# A two-helix minibinder against HapK

The starting design was an 82-residue minibinder that laid two helices against the REDY-like protein HapK from Bacillaceae.

Target sequence: MIYKAYFLFNLASGKTVEEYEKWSIEVNHPAAGRVESIQEFHDYKTVATLDGSMPAYQIIEEILISDVEKYKKDITAPEMAGFSEEWGSWVSDWICILTERVA

Starting binder sequence: NERLEELKRALEELQPIALALLDMLFEIQELYYEAEQDGDEDSATAFRAQYEAAMKAYYALARAIRAVYKEAEEEEEEEEEQ

A model of the two together, with the target as the first chain:
């Protein structure tokens, strides 16, 4: 089953969106390209809510996943542990929402 | 190489644990979301705390796996040099 996953998160204390952008371009995005179950990967910084309030999350990460169970195995593989730890050091918390396209 | 095989066995045992923690993180997120939708603030607060604790455990395990994986790579390099 193919899903579009959205990771919503804020950055850890002391990290800036600009620093994350550089890390994502140089490290995160290339690493995602080596993950078999990841078909597409896009990182977005949030700008504003439509009503002018502060967005709840600083980053929205969009991932097209070919198979959820394979994705979980891929990112928990031992060779991915360094990446997982590094990504974890950037974020304070995160949620992941799996979606199916309906239109 | 006996040391390399020992390290590989450790990685094989650790990955299922990391997978279980990841599954738990996703499950706790679902419960949190459900509590939020139901307006159950007490449950939502508890699930958020559980999520934060599980997330810390997940990254601590990732750190440990990284260390073992790095040592295994070093052992493979030594074997290839012989």
């Amino acid at each position: 089953m193919i899903y579009k996953a959205y990771f919503l998160f804020n950055l850890a204390s002391g990290k800036t969106v600009e620093e994350y952008e550089k890390w994502s371009i140089e490290v995160n995005h290339p690493a995602a390209g080596r993950v078999e179950s990841i078909q597409e990967f896009h990182d977005y910084k949030t700008v504003a809510t439509l009503d002018g309030s502060m967005p709840a999350y600083q980053i929205i990460e969009e991932i097209l996943i070919s198979d959820v169970e394979k994705y979980k195995k891929d990112i928990t593989a031992p060779e991915m542990a360094g990446f997982s730890e590094e990504w974890g050091s950037w974020v304070s918390d995160w949620i992941c929402i799996l979606t199916e396209r309906v239109a | 190489n006996e040391r390399l095989e020992e390290l590989k066995r450790a990685l094989e045992e650790l990955q299922p644990i990391a997978l279980a923690l990841l599954d738990m993180l996703f499950e706790i997120q679902e419960l949190y979301y459900e509590a939020e939708q139901d307006g159950d603030e007490d449950s939502a607060t508890a699930f958020r705390a559980q999520y934060e604790a599980a997330m810390k455990a997940y990254y601590a395990l990732a750190r440990a796996i990284r260390a073992v994986y790095k040592e295994a790579e070093e052992e493979e390099e030594e074997e290839e040099e012989q």

Binder helix 1 ran along a largely helical stretch of the target, from Pro78 back to Lys72, and then reached the strand carrying Trp94, Ile95 and Cys96. Helix 2 returned from that strand across the target helix bearing Ala81, Ser84 and Glu85, ending beside Pro78 and Glu79. Much of the contact was nonpolar. Salt bridges joined binder Asp23 to target Lys72, binder Arg48 to target Asp93, and binder Arg63 and Arg66 to target Glu85.

All structures and outcomes here were computed from a structural model, and are plausible but untested by experiment. Each mutant carried substitutions in the binder and was compared with the baseline, the best design up to that point.

## Ala20 to Asp

Changing Ala20 to Asp left the ranking about the same, and the starting design remained the baseline. Neither residue at this helix 1 position made lasting contact with the target, which probably explains why the added charge mattered so little.

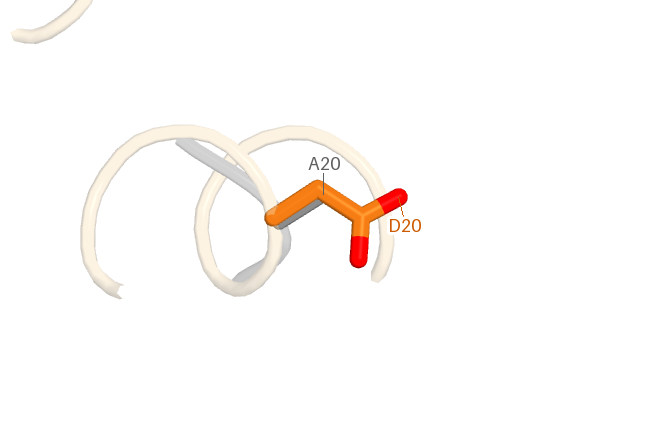
Ala20 to Asp, with the old side chain in gray and the new in orange; target residues, blue in other close-ups, are too distant to appear. In every panel, a dashed line is a polar contact in that particular model; the text goes by what most predictions agree on, which may be fewer bonds.

## Ala18 to Val and Arg63 to Asn

The mutant combining Ala18 to Val with Arg63 to Asn ranked worse and was dropped. On helix 1, valine rested against target Thr76 as alanine had. On helix 2, the shorter, neutral asparagine still touched target Glu85 but gave up the salt bridge. That loss is a plausible cause, although both new residues also favor helices less than those they replaced.

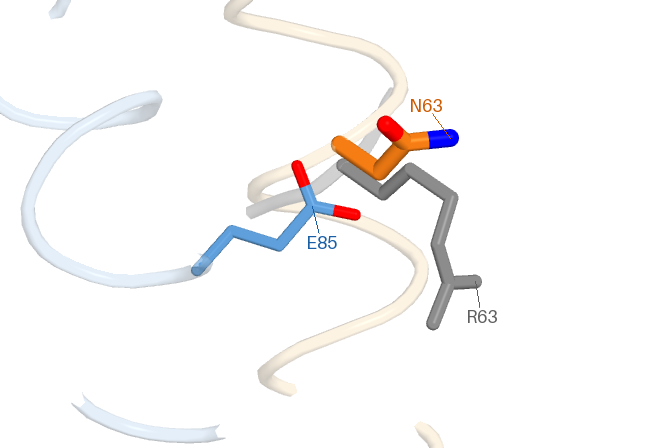
Arg63 to Asn beside target Glu85.

## Leu22 to Phe and Ala62 to Pro

Together, Leu22 to Phe and Ala62 to Pro were computed to be strongly unfavorable, and neither was kept. The phenylalanine retained leucine's contacts with target Lys72 and Ile75 and exchanged Thr76 for Tyr71 and Trp94. Proline pressed on target Ser84 and Glu85, which alanine had only grazed, while binder Tyr59 lost Ser84. Proline lacks the backbone amide hydrogen that a helix needs, so it may have distorted helix 2, but crowding by the larger ring could also have contributed.

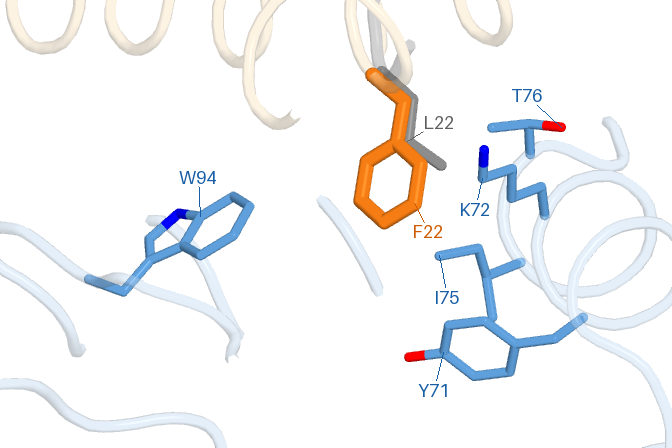
Leu22 to Phe among target Tyr71, Lys72, Ile75, Thr76 and Trp94.

## Ala18 to His and Gln29 to Met

Pairing Ala18 to His with Gln29 to Met was predicted to have little effect on binding, so the baseline stood. Histidine kept the contact with target Thr76. Binder Gln29 had hydrogen-bonded to the target backbone at Trp94 and Cys96; methionine lost those bonds but lay along Trp94, Ile95 and Cys96. Its broader nonpolar contact may have made up the difference.

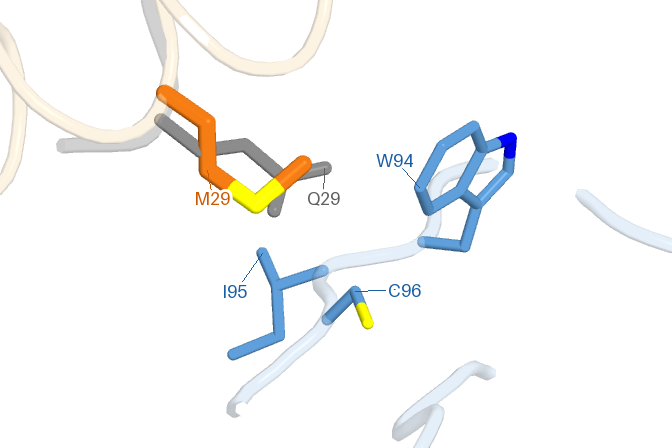
Gln29 to Met with target Trp94, Ile95 and Cys96.

## Leu19 to Ile

Leu19 to Ile ranked about level with the baseline and was not adopted. The side chain's contacts moved from target Lys72 to Lys73 and Thr76. Nearby, binder Gln15 gained a hydrogen bond to target Thr76 but left Ala77, and binder Leu22 lost touch with Thr76. This part of helix 1 seemed to have traded one arrangement for a comparable one.

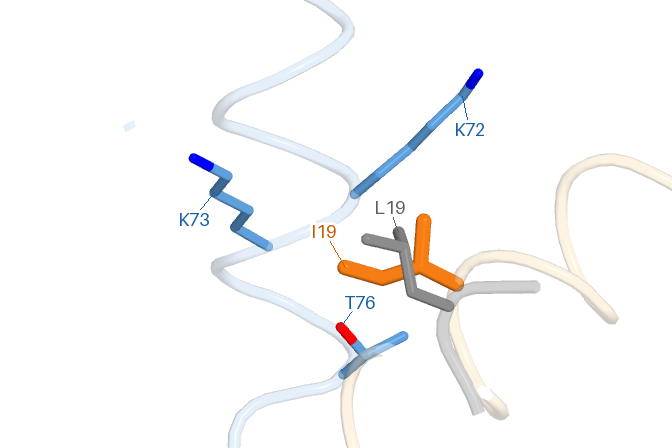
Leu19 to Ile near target Lys72, Lys73 and Thr76.

## Gln29 to Asp

The substitution of Gln29 to Asp was predicted to diminish binding and was discarded. Aspartate only brushed target Cys96, losing glutamine's hydrogen bonds to the strand backbone and its packing against Trp94 and Ile95. Binder Phe26 also lost target Trp94. Since methionine had been tolerated without those bonds, the likely requirement was a side chain long enough to reach the strand, and perhaps an uncharged one.

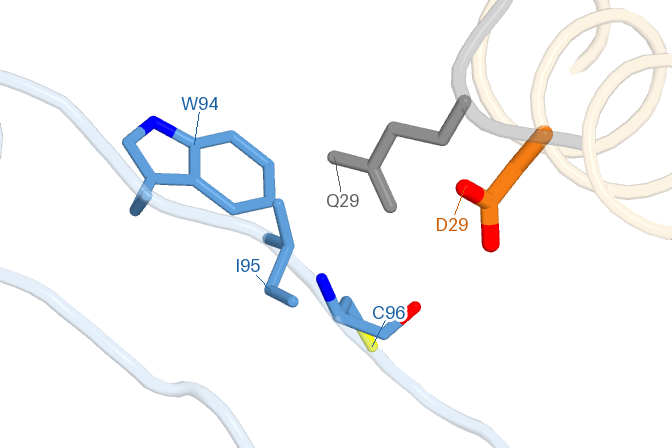
Gln29 to Asp opposite target Trp94, Ile95 and Cys96.

## Leu25 to Ile and Arg66 to Ser

With Leu25 to Ile and Arg66 to Ser, the design ranked higher and became the new baseline. Isoleucine sat against target Trp94, as leucine had. Serine kept target Ala81 but gave up Gly82 and the salt bridge to Glu85, while binder Gln15 gained contact with target Pro78. These contacts do not readily explain the gain, and neither substitution can be credited alone. The Arg66 salt bridge was evidently dispensable in this combination.

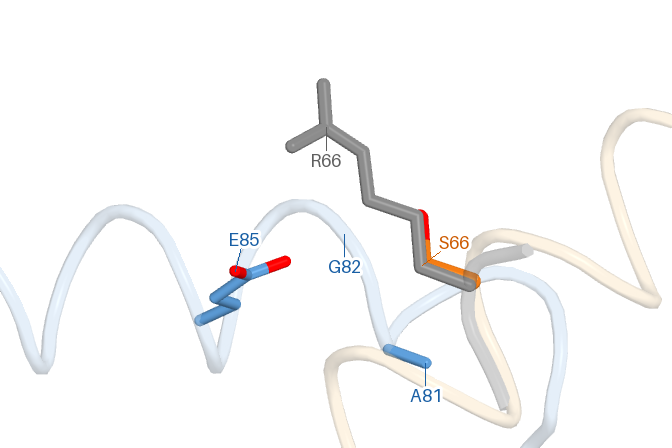
Arg66 to Ser with target Ala81, Gly82 and Glu85.

## Tyr69 to Lys

Tyr69 to Lys was inferior by the score, so tyrosine stayed. Both residues met target Pro78 and Glu79 at the end of the helix 2 contact surface, and lysine made no salt bridge with the glutamate. Aromatic rings often stack well on proline, and a flexible chain probably covered it less effectively.

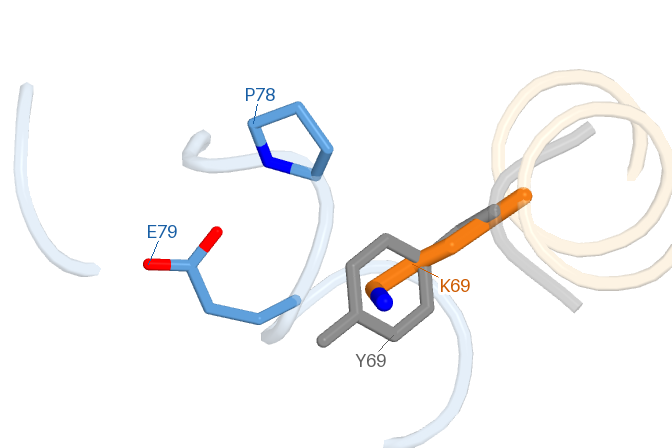
Tyr69 to Lys beside target Pro78 and Glu79.

## Glu52 to Met

Changing Glu52 to Met was predicted to boost binding and was carried forward. The glutamate on helix 2 had made no persistent contact, whereas methionine leaned on target Asp93. Binder Tyr51 switched its hydrogen bond from the backbone of target Trp94 to Asp93, while binder Gln15 and Tyr59 lost target Pro78 and Ser84, respectively. The benefit may have come from the new packing, from removing a negative charge near the aspartate, or from both.

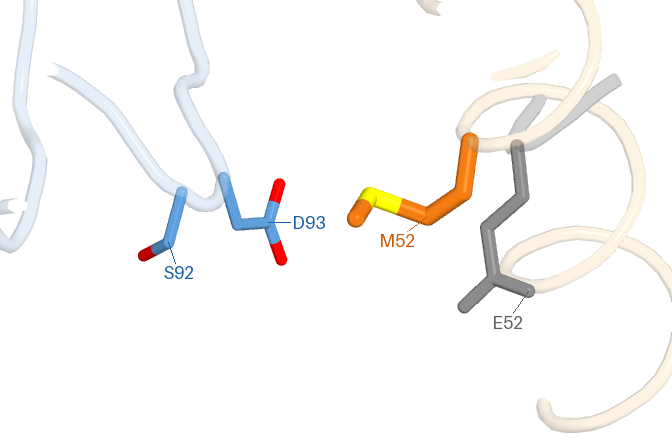
Glu52 to Met near target Ser92 and Asp93.

## Asp23 to Trp and Met55 to Val

The mutant carrying Asp23 to Trp and Met55 to Val ranked far lower and was set aside. Tryptophan lay against target Glu69 and Lys72 but could not reproduce aspartate's salt bridge to that lysine. Valine, shorter than methionine, no longer reached target Trp94 and found no other stable partner. Each helix thus lost an interaction, and either loss or both could account for the fall.

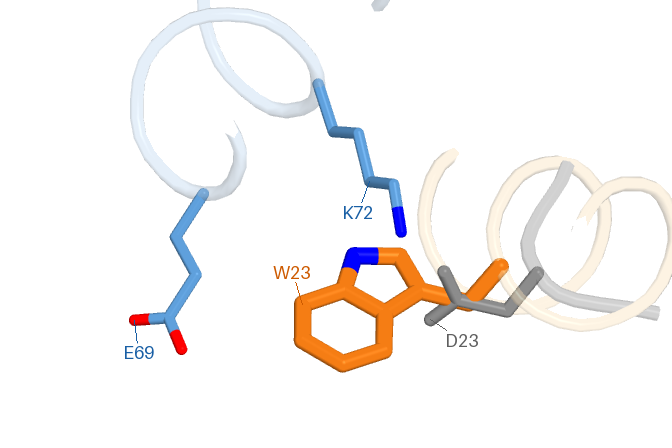
Asp23 to Trp with target Glu69 and Lys72.

## Leu22 to His and Tyr69 to Glu

Combining Leu22 to His with Tyr69 to Glu was computed to be highly unfavorable, and the baseline was retained. The mutant could not be placed reliably on the target, so its contacts are unknown. Beforehand, the leucine had sat against target Lys72 and Ile75, and the tyrosine against Pro78 and Glu79. A polar ring in a nonpolar contact and an acid facing another acid are both plausible liabilities.

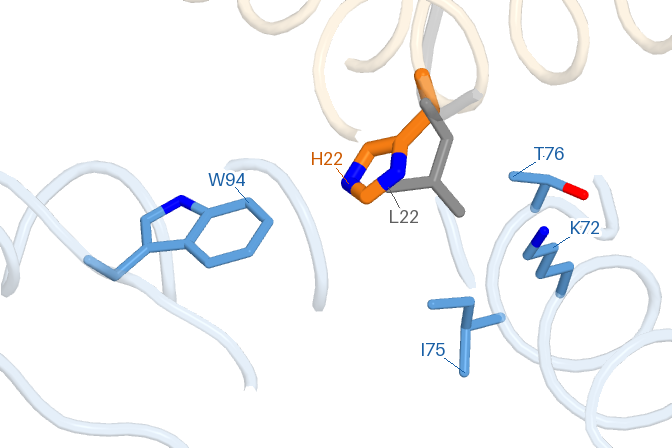
Leu22 to His, superimposed on the earlier design's pose, with target Lys72, Ile75, Thr76 and Trp94.

## Ala62 to Leu and Arg63 to Lys

Ala62 to Leu together with Arg63 to Lys was superior by the score, and both entered the baseline. Alanine had touched only target Glu85, while leucine spanned Ala81, Ser84 and Glu85. Lysine rested on Glu85 much like the arginine, which by then had no salt bridge there. Binder Tyr59 added contacts with target Glu85 and Trp87. Fuller coverage of the target helix by a helix-friendly leucine is a reasonable explanation, but the two substitutions were never separated.

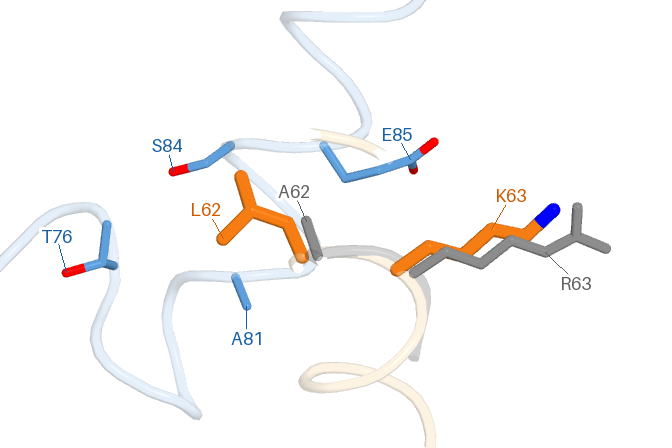
Ala62 to Leu and Arg63 to Lys with target Thr76, Ala81, Ser84 and Glu85.

## Ser66 to Gln

Little changed in the ranking with Ser66 to Gln, and serine was kept. The longer side chain touched target Gly82 in place of Ala81, apparently an even exchange between neighboring small residues.

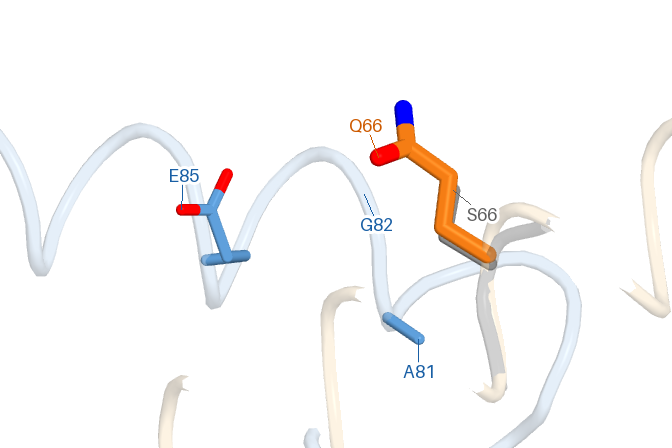
Ser66 to Gln near target Ala81, Gly82 and Glu85.

## Leu19 to Thr and Tyr51 to Arg

Leu19 to Thr and Tyr51 to Arg were computed to be roughly neutral as a pair and were not taken up. Threonine contacted target Lys73 and Thr76, where leucine had covered Lys72 and Lys73. Arginine replaced tyrosine's hydrogen bond and packing at target Asp93 with a salt bridge, and also bonded to the Trp94 backbone. Losses elsewhere may have offset this: binder Gln15 gave up its hydrogen bond to target Thr76, and binder Tyr33 left target Ile95.

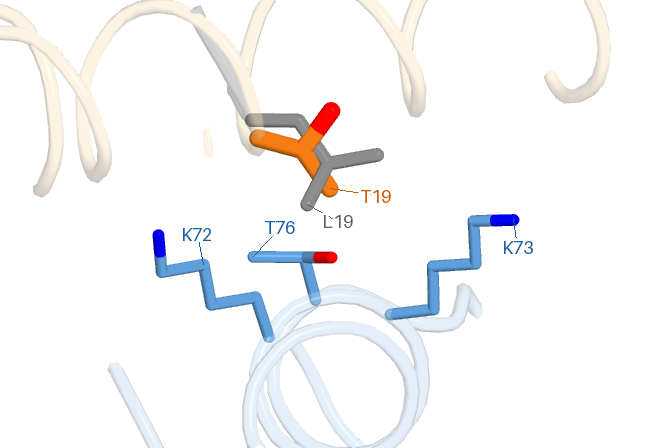
Leu19 to Thr beside target Lys72, Lys73 and Thr76.

## Ala18 to Gln and Leu19 to Asn

Introducing Ala18 to Gln and Leu19 to Asn was predicted to diminish binding sharply, and both were dropped. Glutamine preserved the contact with target Thr76. Asparagine hydrogen-bonded to Thr76 but abandoned leucine's packing along target Lys72 and Lys73. Binder Gln15 shifted its hydrogen bond from the backbone of target Lys73 to that of Thr76, and stopped packing against Thr76 and Ala77. Isoleucine and threonine at position 19 had each kept contact with one of the lysines, so losing both may have mattered, though a cost from Gln18 cannot be excluded.

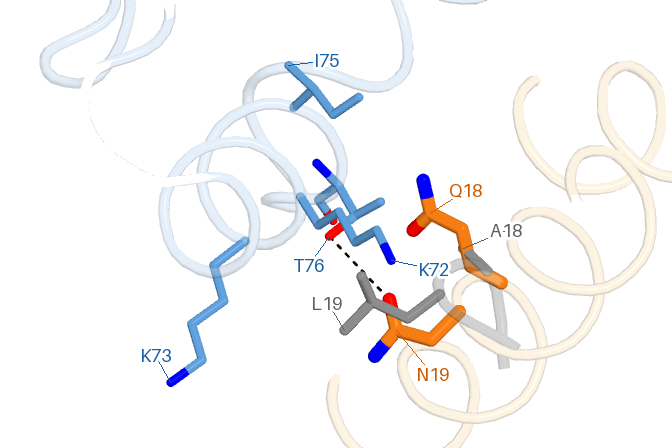
Leu19 to Asn and Ala18 to Gln with target Lys72, Lys73, Ile75 and Thr76.

## Ile25 to Val and Phe26 to Tyr

The mutant with Ile25 to Val and Phe26 to Tyr was comparable by the score, leaving the baseline in place. Valine still reached target Trp94. Tyrosine kept the ring's contacts with target Lys72 and Trp94 but lost Cys96. These conservative substitutions appeared to preserve the main nonpolar packing around the tryptophan.

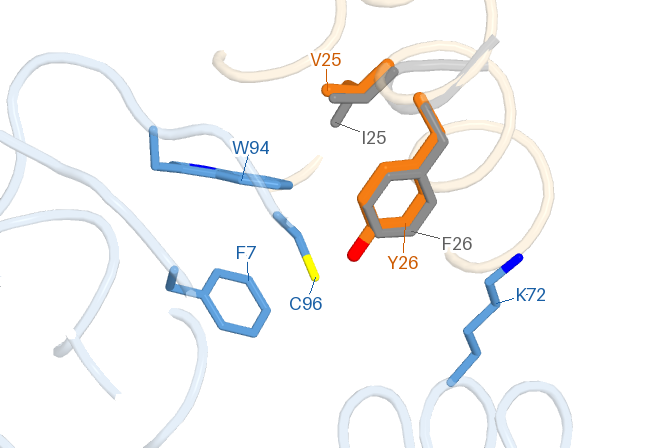
Phe26 to Tyr and Ile25 to Val among target Phe7, Lys72, Trp94 and Cys96.

## Tyr69 to Phe

Tyr69 to Phe made no clear difference to predicted binding and was not carried forward. Phenylalanine covered target Pro78 and Glu79 just as tyrosine had. Taken with the lysine result, this suggested that the ring mattered and its hydroxyl added little.

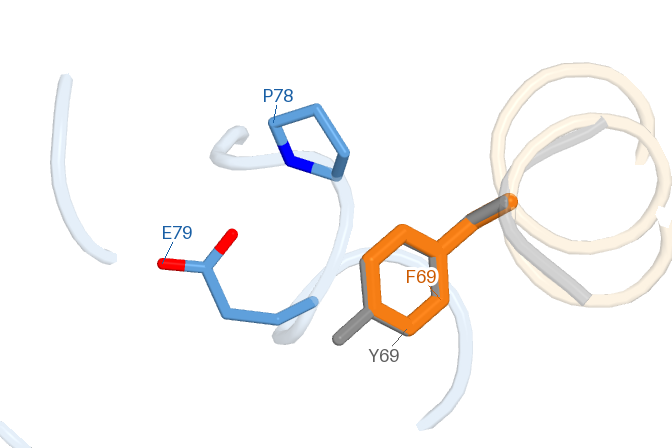
Tyr69 to Phe opposite target Pro78 and Glu79.

## Leu19 to Phe and Phe26 to Asn

Leu19 to Phe with Phe26 to Asn ranked lower, and the baseline held. Binder Phe19 maintained leucine's contacts with target Lys72 and Lys73. Binder Asn26, however, only skimmed target Lys72 and Trp94 and lost Cys96. Hydrogen bonds from binder Gln15 to target Thr76 and from binder Tyr51 to target Asp93 also disappeared, with Tyr51 returning to the Trp94 backbone. Removing the ring that bridged the target's helix and strand was the likelier cause, although it was not tested alone.

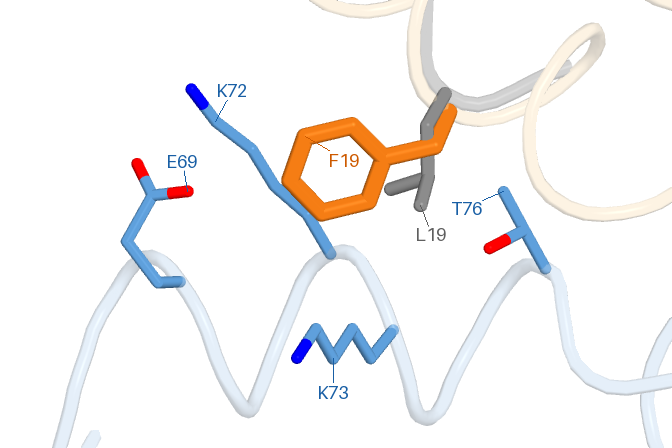
Leu19 to Phe near target Glu69, Lys72, Lys73 and Thr76.

## The final design and what HapK favors

The best design carried Leu25 to Ile, Glu52 to Met, Ala62 to Leu, Arg63 to Lys and Arg66 to Ser. It ranked far better than the starting design, and its interface was predicted with confidence.

Final binder sequence: NERLEELKRALEELQPIALALLDMIFEIQELYYEAEQDGDEDSATAFRAQYMAAMKAYYALLKAISAVYKEAEEEEEEEEEQ

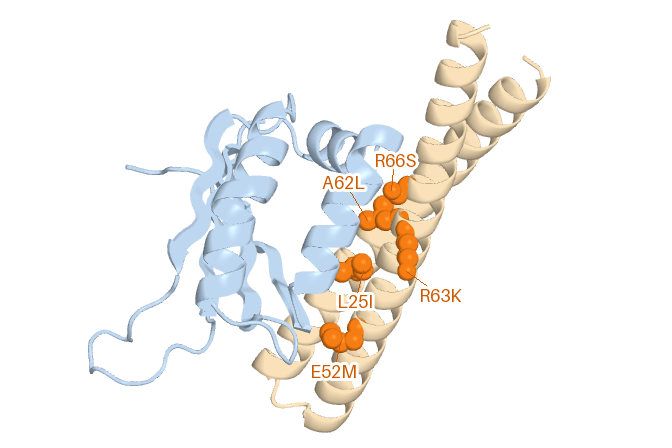
The final complex, with the target in pale blue, the binder in pale orange and the side chains that differ from the start as orange spheres.

Around target Trp94, the predictions favor nonpolar cover from the binder: an aliphatic residue at 25, an aromatic ring at 26 and a side chain with methionine's reach at 55. They also favor a long, uncharged residue at binder position 29 to meet the strand, and methionine over glutamate at 52, beside target Asp93. Binder position 51 accepted either tyrosine or arginine as a partner for that aspartate.

Along the target's helices, the favored binder has leucine at 22, aspartate at 23 to pair with target Lys72, and a residue at 19 that can lie against target Lys72 or Lys73. On helix 2, it has leucine at 62 alongside lysine at 63, serine or glutamine at 66, and an aromatic ring at 69 over target Pro78. Binder Leu11, Gln15, Arg48, Tyr59 and Ile65 contacted the target in both the starting and final designs but were never varied.

The predictions argue most directly against aspartate at binder position 29 and lysine at 69. On the weaker evidence of paired substitutions, they also discourage proline within helix 2, histidine or phenylalanine at 22, asparagine at 19, 26 or 63, tryptophan at 23 and valine at 55.